Client: Let's start with the two sequences and the site.

Consultant: The target is a four helix bundle protein, and the binder is a nanobody. Numbering runs sequentially along each chain.

Target: MYNKNNNFTALIVWQKAHNFVLGVYKITSKFPKEEIYILTSQFRKAAISIPANIAEGYKKSGKKDKIQFYDIAQGSLEECRYYIILSNDLEYGKFEELYQKLEEVSKLLSKYSSTIKNSEF

Starting binder: QVQLQESGGGLEQAGDSLRLSCAASGLTASISVNGWFRQAPGKEREFVAYISSNGGNTYYTNSVKGRFTISRDNAKNTVYLQMNSLKPEDTAVYYCARWEVVKPSSGPRAYYYWGQGTQVTVSS

Folding the sequences together gives this model.
């Protein structure tokens, strides 16, 4: 029971980021074995970093602390965007669906972070 | 056997331009991408720019976007990095890289090739 008494799992942006991670694991399982410690590893690591930093930022009490973690998550998003482009050009799979999931996470994270930054208090 | 040779590195002043070249020989695959990486002293090698085999896709790290341009000349098997508006933080050894993918019946296989590197130094 992953969601019991855990507020970050109620965040839509986290849920979409988690689903993106699952998609990355699925498609990278088909990558050439030579990628295991290179592209496969780096792509999965960057993908995991997105929901992990959203969760950590959610638990911070200060606005500046929250934004710092959300900025790290946004950096990991950009890294994943690169890995999708590269993987597609190497013809490792069909990435349209995964890219749409990434862009949805990117938009949601930007809106959520902006809401926090613009909150008065 | 694929070999990559960088050239065009040197000492420049901030604001100047420089063009790096990466000549390739021994190419064996139809699926490939090329890129440039750089390594500053004491830092890990970092991605700079990449170009797909047909030149249709390019991608740049944020710190060079708008200043650097990657291009290719398939007739010469050469990839270029045009570096404009150079900054001291661009100082690094620049490596060209090539990924080749082949698809035997047992599934895709990937091969990585790197050049020896060329030094770019930008003084303020």

Everything here about structure or binding is computed by prediction; none of it has been measured in a laboratory.

The site on the target combines greasy helix residues (Ile85, Leu86, Leu90), the aromatic Tyr82, and many acids: Glu34, Glu35, Glu78, Asp89 and Glu91. Pro32, Ile38 and Tyr92 lie at its edges. In the starting model, the binder's Ile31, Val33, Trp99 and Val101 cover Leu90, Tyr50 reaches Asp89, Lys103 pairs with Glu91, and Arg109 pairs with Glu34.

Client: Would you expect histidine in place of Tyr112 to help this binder engage the target?

Consultant: Yes, it's predicted to help, so histidine is carried forward. In the binder's third loop, Tyr112 hydrogen-bonds to the target's Glu35 and rests against Glu35 and Ile38. His112 keeps that hydrogen bond and the Ile38 contact, and also touches Glu34. A likely reason is that a smaller, more polar ring, which can carry some positive charge, suits this acidic edge.

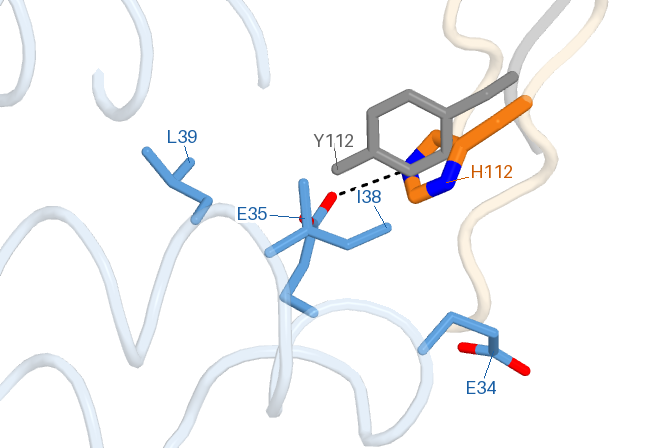
Close-up of histidine (orange) in place of the binder's Tyr112 (gray), with the target's Glu34, Glu35, Ile38 and Leu39 in blue. In every panel, a dashed line is a polar contact in that particular model; a bond that most other predictions lack is treated as absent in the text.

Client: How would binding to the target shift if the best design so far took on aspartate in place of Val101?

Consultant: It would probably weaken greatly, by prediction, so valine stays. Val101, also in the third loop, nestles against the target's Leu90 and Tyr92. With Asp101 the model finds no dependable placement for the binder. Presumably a charged side chain is a poor replacement for a greasy one beside Leu90.

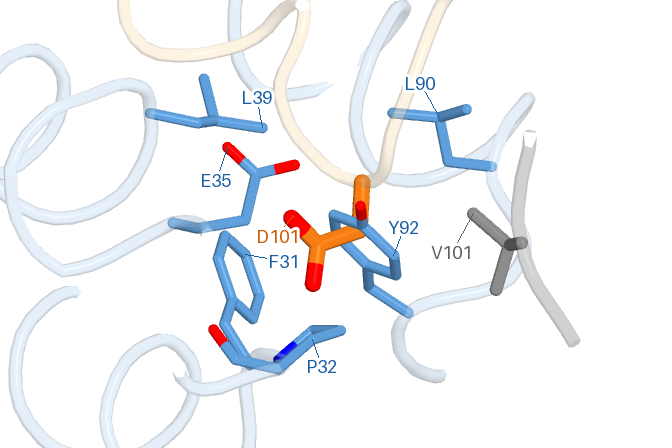
Close-up of aspartate in place of the binder's Val101, laid onto the earlier design's pose, with the target's Phe31, Pro32, Glu35, Leu39, Leu90 and Tyr92.

Client: Assume three substitutions together: aspartate in place of Tyr59, serine in place of Val101 and isoleucine in place of Arg109. Is binding to the target predicted to drop?

Consultant: Yes, it's predicted to drop severely, and the best design so far is unchanged. Before, Tyr59 in the second loop rests on the target's Tyr82, Val101 covers Leu90 and Tyr92, and Arg109 forms a salt bridge with Glu34. The new model gives no trustworthy position for any replacement. The trio plausibly costs both greasy contact and a charge pairing, but the shares can't be separated.

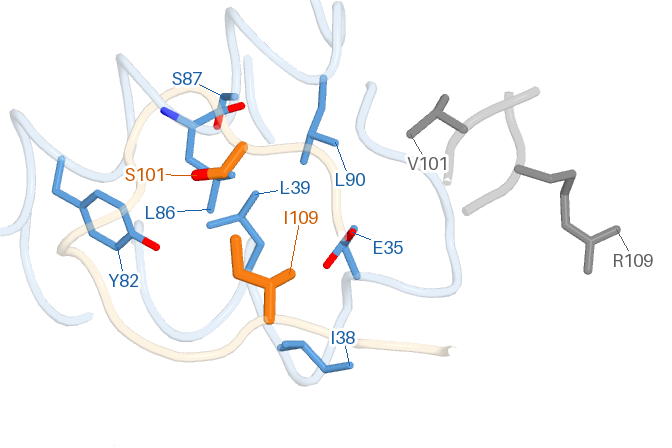
Close-up of isoleucine in place of the binder's Arg109 and serine in place of Val101, laid onto the earlier design's pose, near the target's Glu35, Ile38, Leu39, Tyr82, Leu86, Ser87 and Leu90.

Client: Would you expect tryptophan in place of Tyr50, together with aspartate in place of Arg109, to help this binder engage the target?

Consultant: No, the pair is predicted to hinder engagement badly, and neither is kept. Tyr50, in the second loop, packs against the target's Tyr82, Ile85 and Leu86 and hydrogen-bonds to Asp89. Arg109 pairs with Glu34. Neither new residue is placed reliably. Asp109 would bring negative charge towards an acid, which may contribute, though the bulkier Trp50 could matter too.

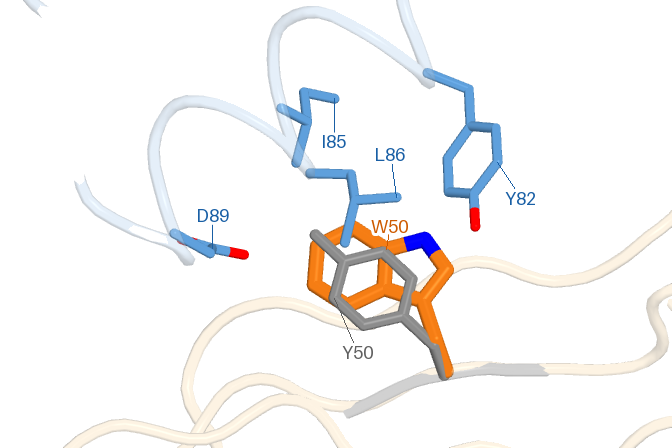
Close-up of tryptophan in place of the binder's Tyr50, laid onto the earlier design's pose, with the target's Tyr82, Ile85, Leu86 and Asp89.

Client: How would binding shift if the best design so far took on asparagine in place of Ile31, tyrosine in place of Val33 and glycine in place of Ser52?

Consultant: It would likely weaken by a wide margin, according to the prediction, so all three are dropped. Ile31 and Val33, in the first loop, cover the target's Leu90, with Ile31 also against Glu91 and Val33 against Leu86. Ser52, in the second loop, touches Asp89. The changed binder has no convincing pose. Losing greasy surface at position 31 may hurt, but the trio hides each effect.

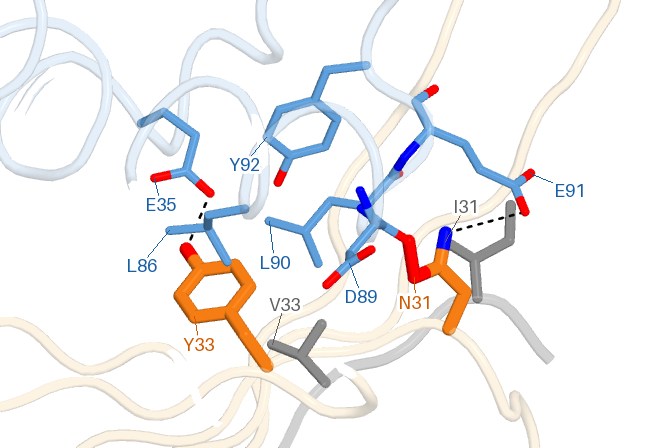
Close-up of tyrosine in place of the binder's Val33 and asparagine in place of Ile31, with the target's Glu35, Leu86, Asp89, Leu90, Glu91 and Tyr92.

Client: Assume isoleucine in place of Val101 were introduced. Is binding to the target predicted to drop?

Consultant: Yes, it's predicted to drop, though less drastically than with aspartate there. Valine remains. Ile101 still touches the target's Leu90 and Tyr92, but the binder's Lys103 loses its side-chain hydrogen bond to the backbone of Glu91. The larger side chain may crowd the loop slightly and disturb its neighbor.

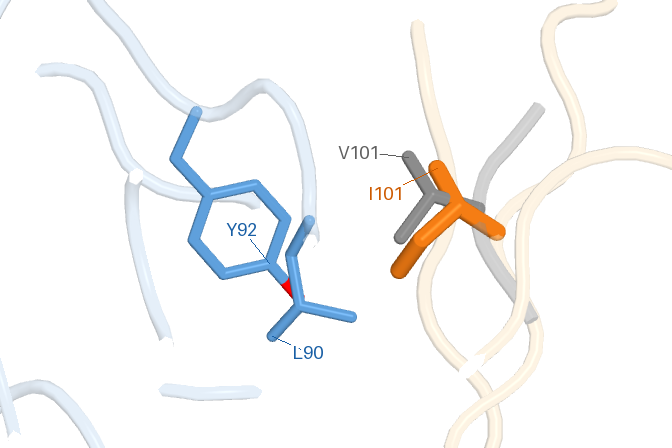
Close-up of isoleucine in place of the binder's Val101, with the target's Leu90 and Tyr92.

Client: Would you expect serine in place of Tyr59 to help this binder engage the target?

Consultant: No, engagement seems unaffected in the prediction, so the best design so far keeps its tyrosine. Tyr59 rests on the target's Tyr82, and the much smaller Ser59 still touches it. That suggests the full aromatic ring contributes little here.

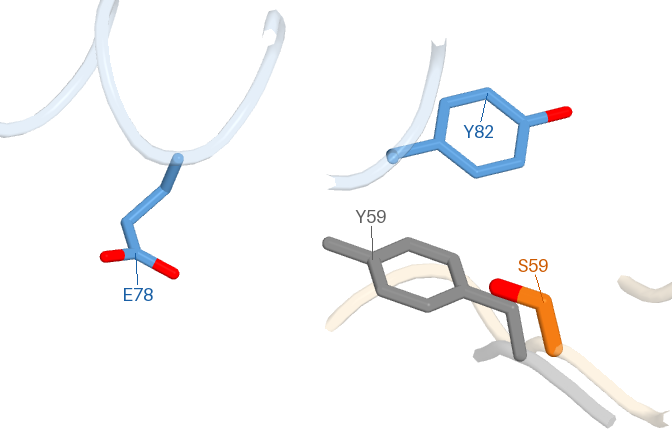
Close-up of serine in place of the binder's Tyr59, with the target's Glu78 and Tyr82.

Client: How would binding to the target shift if the binder took on lysine in place of Arg109?

Consultant: It would probably not shift, the prediction says, and arginine stays. Arg109 forms a salt bridge with the target's Glu34 despite having the positive Lys33 nearby. Lys109 keeps the salt bridge, while the binder's Ser52 loses its contact with Asp89. Retaining the positive charge probably explains the level result.

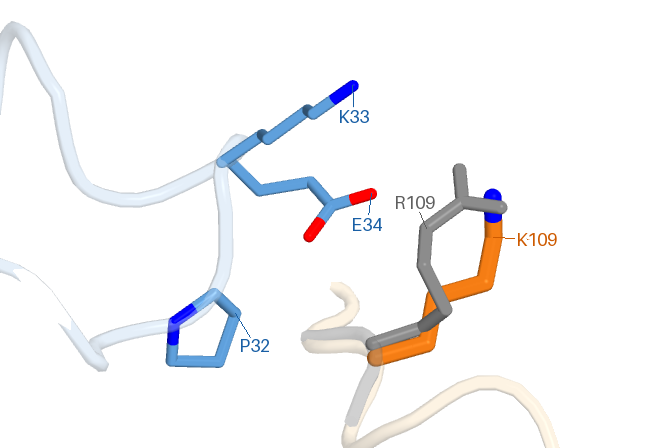
Close-up of lysine in place of the binder's Arg109, with the target's Pro32, Lys33 and Glu34.

Client: Assume phenylalanine in place of Tyr59 and isoleucine in place of Pro108 were introduced. Is binding to the target predicted to drop?

Consultant: No, it's predicted to stay about level, so neither is adopted. Phe59 still rests on the target's Tyr82 and adds Glu78. Ile108, in the third loop, keeps proline's contact with Pro32 and adds Tyr92. Meanwhile, the binder's Asn57 stops packing against Asp89. These small gains and losses may offset one another.

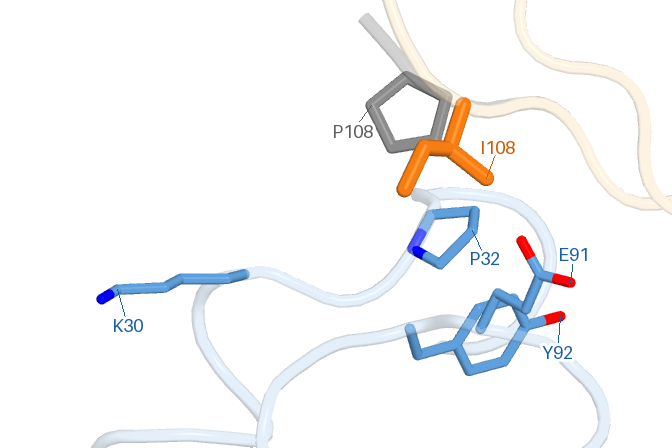
Close-up of isoleucine in place of the binder's Pro108, with the target's Lys30, Pro32, Glu91 and Tyr92.

Client: Would you expect threonine in place of Asn57, arginine in place of Lys103 and alanine in place of His112 to help this binder engage the target?

Consultant: No, together they are predicted to hinder engagement heavily, and the best design so far stands. Asn57 hydrogen-bonds to the target's Asp89, Lys103 to the backbone of Glu91, and His112 to Glu35. The model can't place the replacements with confidence. Alanine has no polar side chain to replace histidine's hydrogen bond, a plausible part of the loss, but not one that is isolated here.

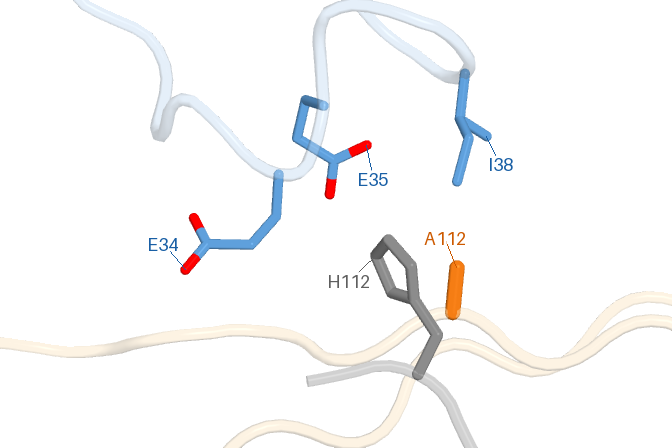
Close-up of alanine in place of the binder's His112, with the target's Glu34, Glu35 and Ile38.

Client: How would binding shift if the binder took on alanine in place of Ser32 and serine in place of Gly55?

Consultant: It would probably strengthen, by prediction, and both are carried forward. Ser32 has only a marginal contact with the target's Leu90, and Ala32 has no steady one. Ser55 gains a slight touch on Asp89 where glycine had none. Nearby, the binder's Asn54 gains a hydrogen bond to Glu91 and Lys103 packs against that same acid, while Asn57 loses some packing on Asp89. The benefit may come through these neighbors, but the pair can't be split.

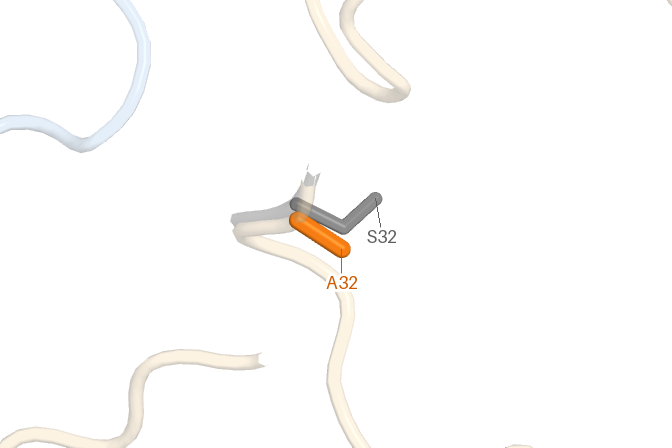
Close-up of alanine in place of the binder's Ser32, with no target residue near enough to be drawn.

Client: Assume aspartate in place of Tyr50, glutamine in place of Asn54 and phenylalanine in place of Tyr59 were introduced. Is binding to the target predicted to drop?

Consultant: Yes, a steep drop is predicted, and none is kept. Tyr50 packs against the target's Tyr82, Leu86 and Asp89 and hydrogen-bonds to Asp89. Asn54 hydrogen-bonds to Glu91, and Tyr59 covers Tyr82 and Ile85. No reliable pose emerges afterwards. Asp50 would set negative charge near the target's Asp89, a likely contributor within an unresolved trio.

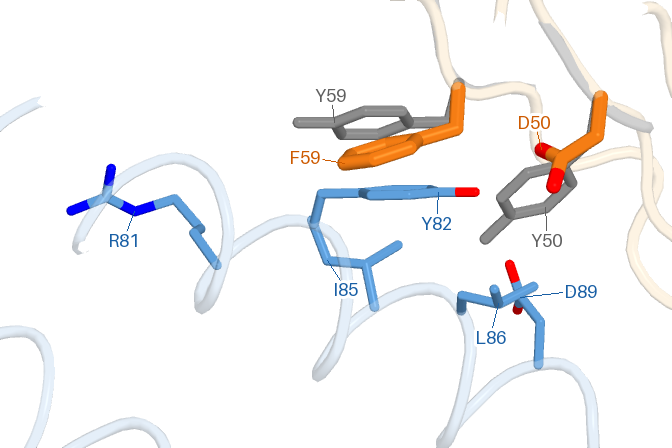
Close-up of aspartate in place of the binder's Tyr50 and phenylalanine in place of Tyr59, laid onto the earlier design's pose, with the target's Arg81, Tyr82, Ile85, Leu86 and Asp89.

Client: Would you expect glycine in place of Ser55, lysine in place of Arg109 and tyrosine in place of His112 to help this binder engage the target?

Consultant: No, the set is predicted to hinder engagement strongly, so the best design so far is untouched. Ser55 only grazes the target's Asp89, Arg109 pairs with Glu34, and His112 hydrogen-bonds to Glu35. The model loses confidence in where all three replacements sit. The earlier contacts don't explain so large a fall, especially as lysine at 109 alone was predicted neutral in an earlier background.

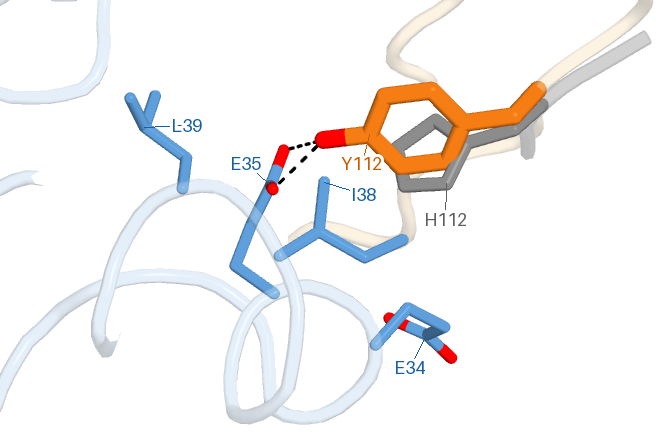
Close-up of tyrosine in place of the binder's His112, with the target's Glu34, Glu35, Ile38 and Leu39.

Client: How would binding shift if the binder took on methionine in place of Tyr50, arginine in place of Asn57 and methionine in place of Arg109?

Consultant: It would likely weaken, on the prediction, and the three are set aside. Met50 still packs against the target's Tyr82, Ile85 and Leu86 but loses the hydrogen bond to Asp89. Arg57 forms a salt bridge with Asp89, and the binder's Tyr59 gains a hydrogen bond to Glu78. Against that, Met109 gives up the Glu34 salt bridge and Asn54 loses its hydrogen bond to Glu91. The lost polar contacts may outweigh the new ones.

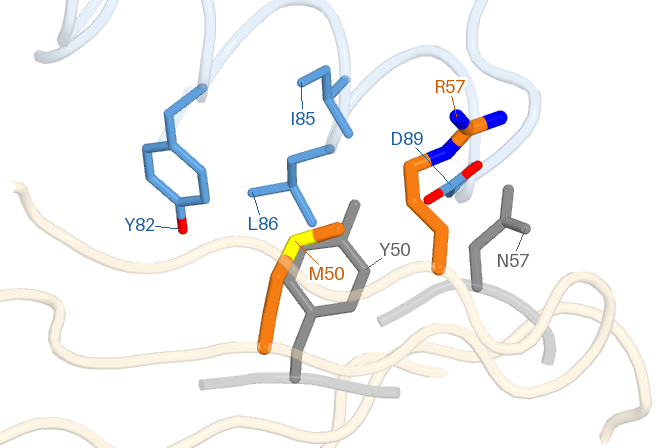
Close-up of methionine in place of the binder's Tyr50 and arginine in place of Asn57, with the target's Tyr82, Ile85, Leu86 and Asp89.

Client: Assume glutamate in place of Val33, glutamate in place of Tyr59 and arginine in place of Lys103 were introduced. Is binding to the target predicted to drop?

Consultant: Yes, it's predicted to drop sharply, and all three are rejected. Val33 covers the target's Leu86 and Leu90, Tyr59 covers Tyr82 and Ile85, and Lys103 pairs with Glu91. No replacement gets a dependable position. Putting a charge against the leucines at position 33 is a plausible problem, though the others may share the blame.

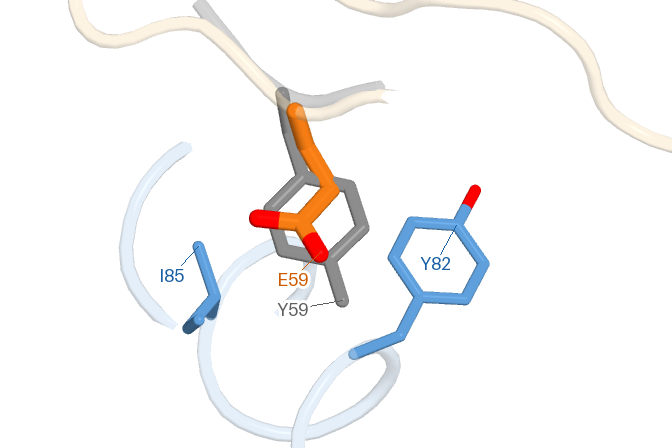
Close-up of glutamate in place of the binder's Tyr59, laid onto the earlier design's pose, with the target's Tyr82 and Ile85.

Client: Would you expect serine in place of Asn54, lysine in place of Pro108 and phenylalanine in place of His112 to help this binder engage the target?

Consultant: No, they are predicted to hinder engagement greatly, and none is kept. Ser54 has only a faint contact with the target's Glu91 in place of asparagine's hydrogen bond. Lys108 gains a side-chain hydrogen bond to the backbone of Glu91, while Lys103 loses its own and its packing there. Phe112 touches Glu34, Glu35 and Ile38 but can't keep histidine's hydrogen bond to Glu35. Lost polar contacts probably matter, with the shares unknown.

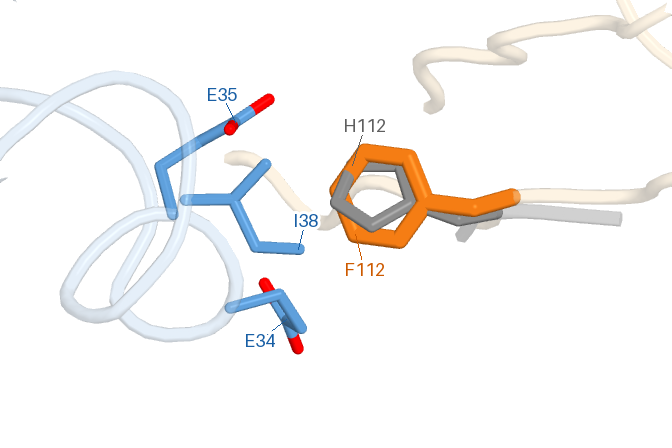
Close-up of phenylalanine in place of the binder's His112, with the target's Glu34, Glu35 and Ile38.

Client: How would binding to the target shift if the binder took on valine in place of Ile31 and isoleucine in place of Val101?

Consultant: It would likely weaken, the prediction indicates, so both original residues stay. Val31 still meets the target's Leu90 and Glu91, and Ile101 still meets Leu90 and Tyr92. The losses lie nearby: the binder's Lys103 gives up its hydrogen bond to the backbone of Glu91 and its packing there, and His112 leaves Ile38. Small changes in greasy bulk may be shifting the loop.

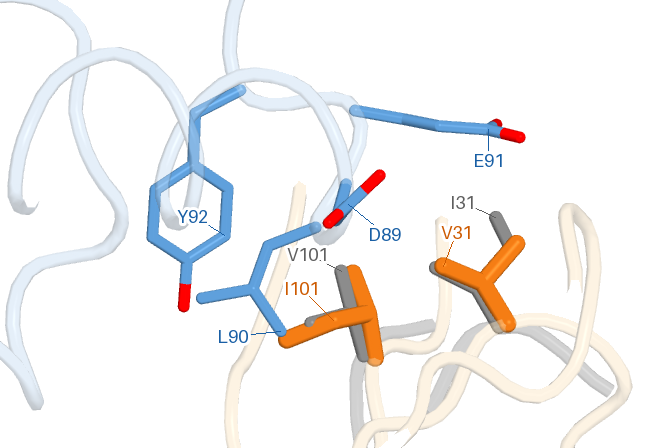
Close-up of valine in place of the binder's Ile31 and isoleucine in place of Val101, with the target's Asp89, Leu90, Glu91 and Tyr92.

Client: Assume threonine in place of Asn34, isoleucine in place of Trp99 and lysine in place of Pro108 were introduced. Is binding to the target predicted to drop?

Consultant: No, it's predicted to rise, and all three are carried forward. Thr34, like asparagine before it, has no steady target contact. Ile99 still packs against the target's Leu90. Lys108 trades proline's contact with Pro32 for a side-chain hydrogen bond to the backbone of Glu91. Lys103 loses its matching bond and packing, while His112 adds contact with Glu35. The contacts don't show which substitution drives the gain.

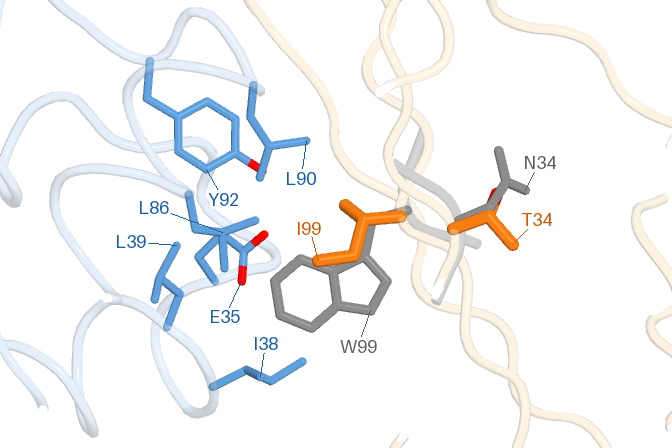
Close-up of isoleucine in place of the binder's Trp99 and threonine in place of Asn34, with the target's Glu35, Ile38, Leu39, Leu86, Leu90 and Tyr92.

Client: Which design finishes best overall?

Consultant: This last one, predicted to bind far better than the starting design. It carries Ala32, Thr34, Ser55, Ile99, Lys108 and His112.

Final binder: QVQLQESGGGLEQAGDSLRLSCAASGLTASIAVTGWFRQAPGKEREFVAYISSNSGNTYYTNSVKGRFTISRDNAKNTVYLQMNSLKPEDTAVYYCARIEVVKPSSGKRAYHYWGQGTQVTVSS

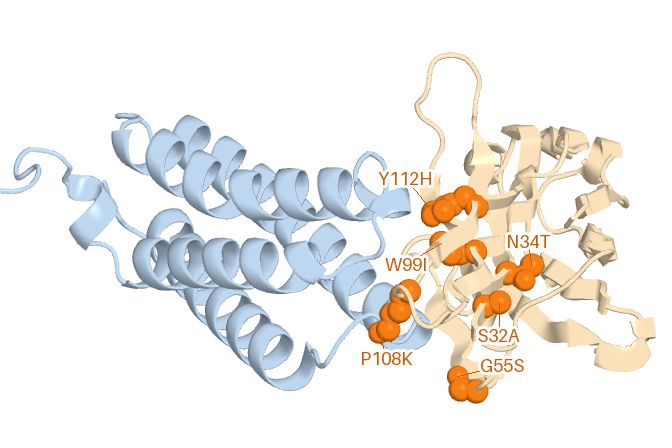
The whole final complex, with the target in pale blue, the binder in pale orange, and the side chains that differ from the start as orange spheres.

Client: So what does this target want from a binder?

Consultant: The predictions favor a greasy center with polar, mostly positive surroundings. Facing the target's Leu86 and Leu90, keep compact greasy side chains at binder positions 31, 33 and 101. Position 101 is the clearest case: valine is preferred, isoleucine alone weakens binding and aspartate alone weakens it far more. Isoleucine at 99 also suits Leu90, though its gain is shared with two other substitutions.

Near Asp89, Tyr50 offers both packing and a hydrogen bond. Its replacements all appear in weakened designs, but never alone. Asn54 and Asn57 supply polar contacts to Glu91 and Asp89, with the same caveat.

Towards Glu34 and Glu91, the predictions favor positive charge. Arginine at 109 can become lysine without a predicted change when that is the only substitution, and Lys103 pairs with Glu91. Lys108 appears in both a much weaker group and the best design, so its value depends on context or remains hidden. At 112, histidine beats the original tyrosine in the direct comparison, matching a need for a polar ring beside Glu35.

Position 59 is more forgiving, since serine alone is predicted neutral. Above all, avoid acidic side chains facing the leucines or the target's own acids, and be wary of changing several contact residues at once.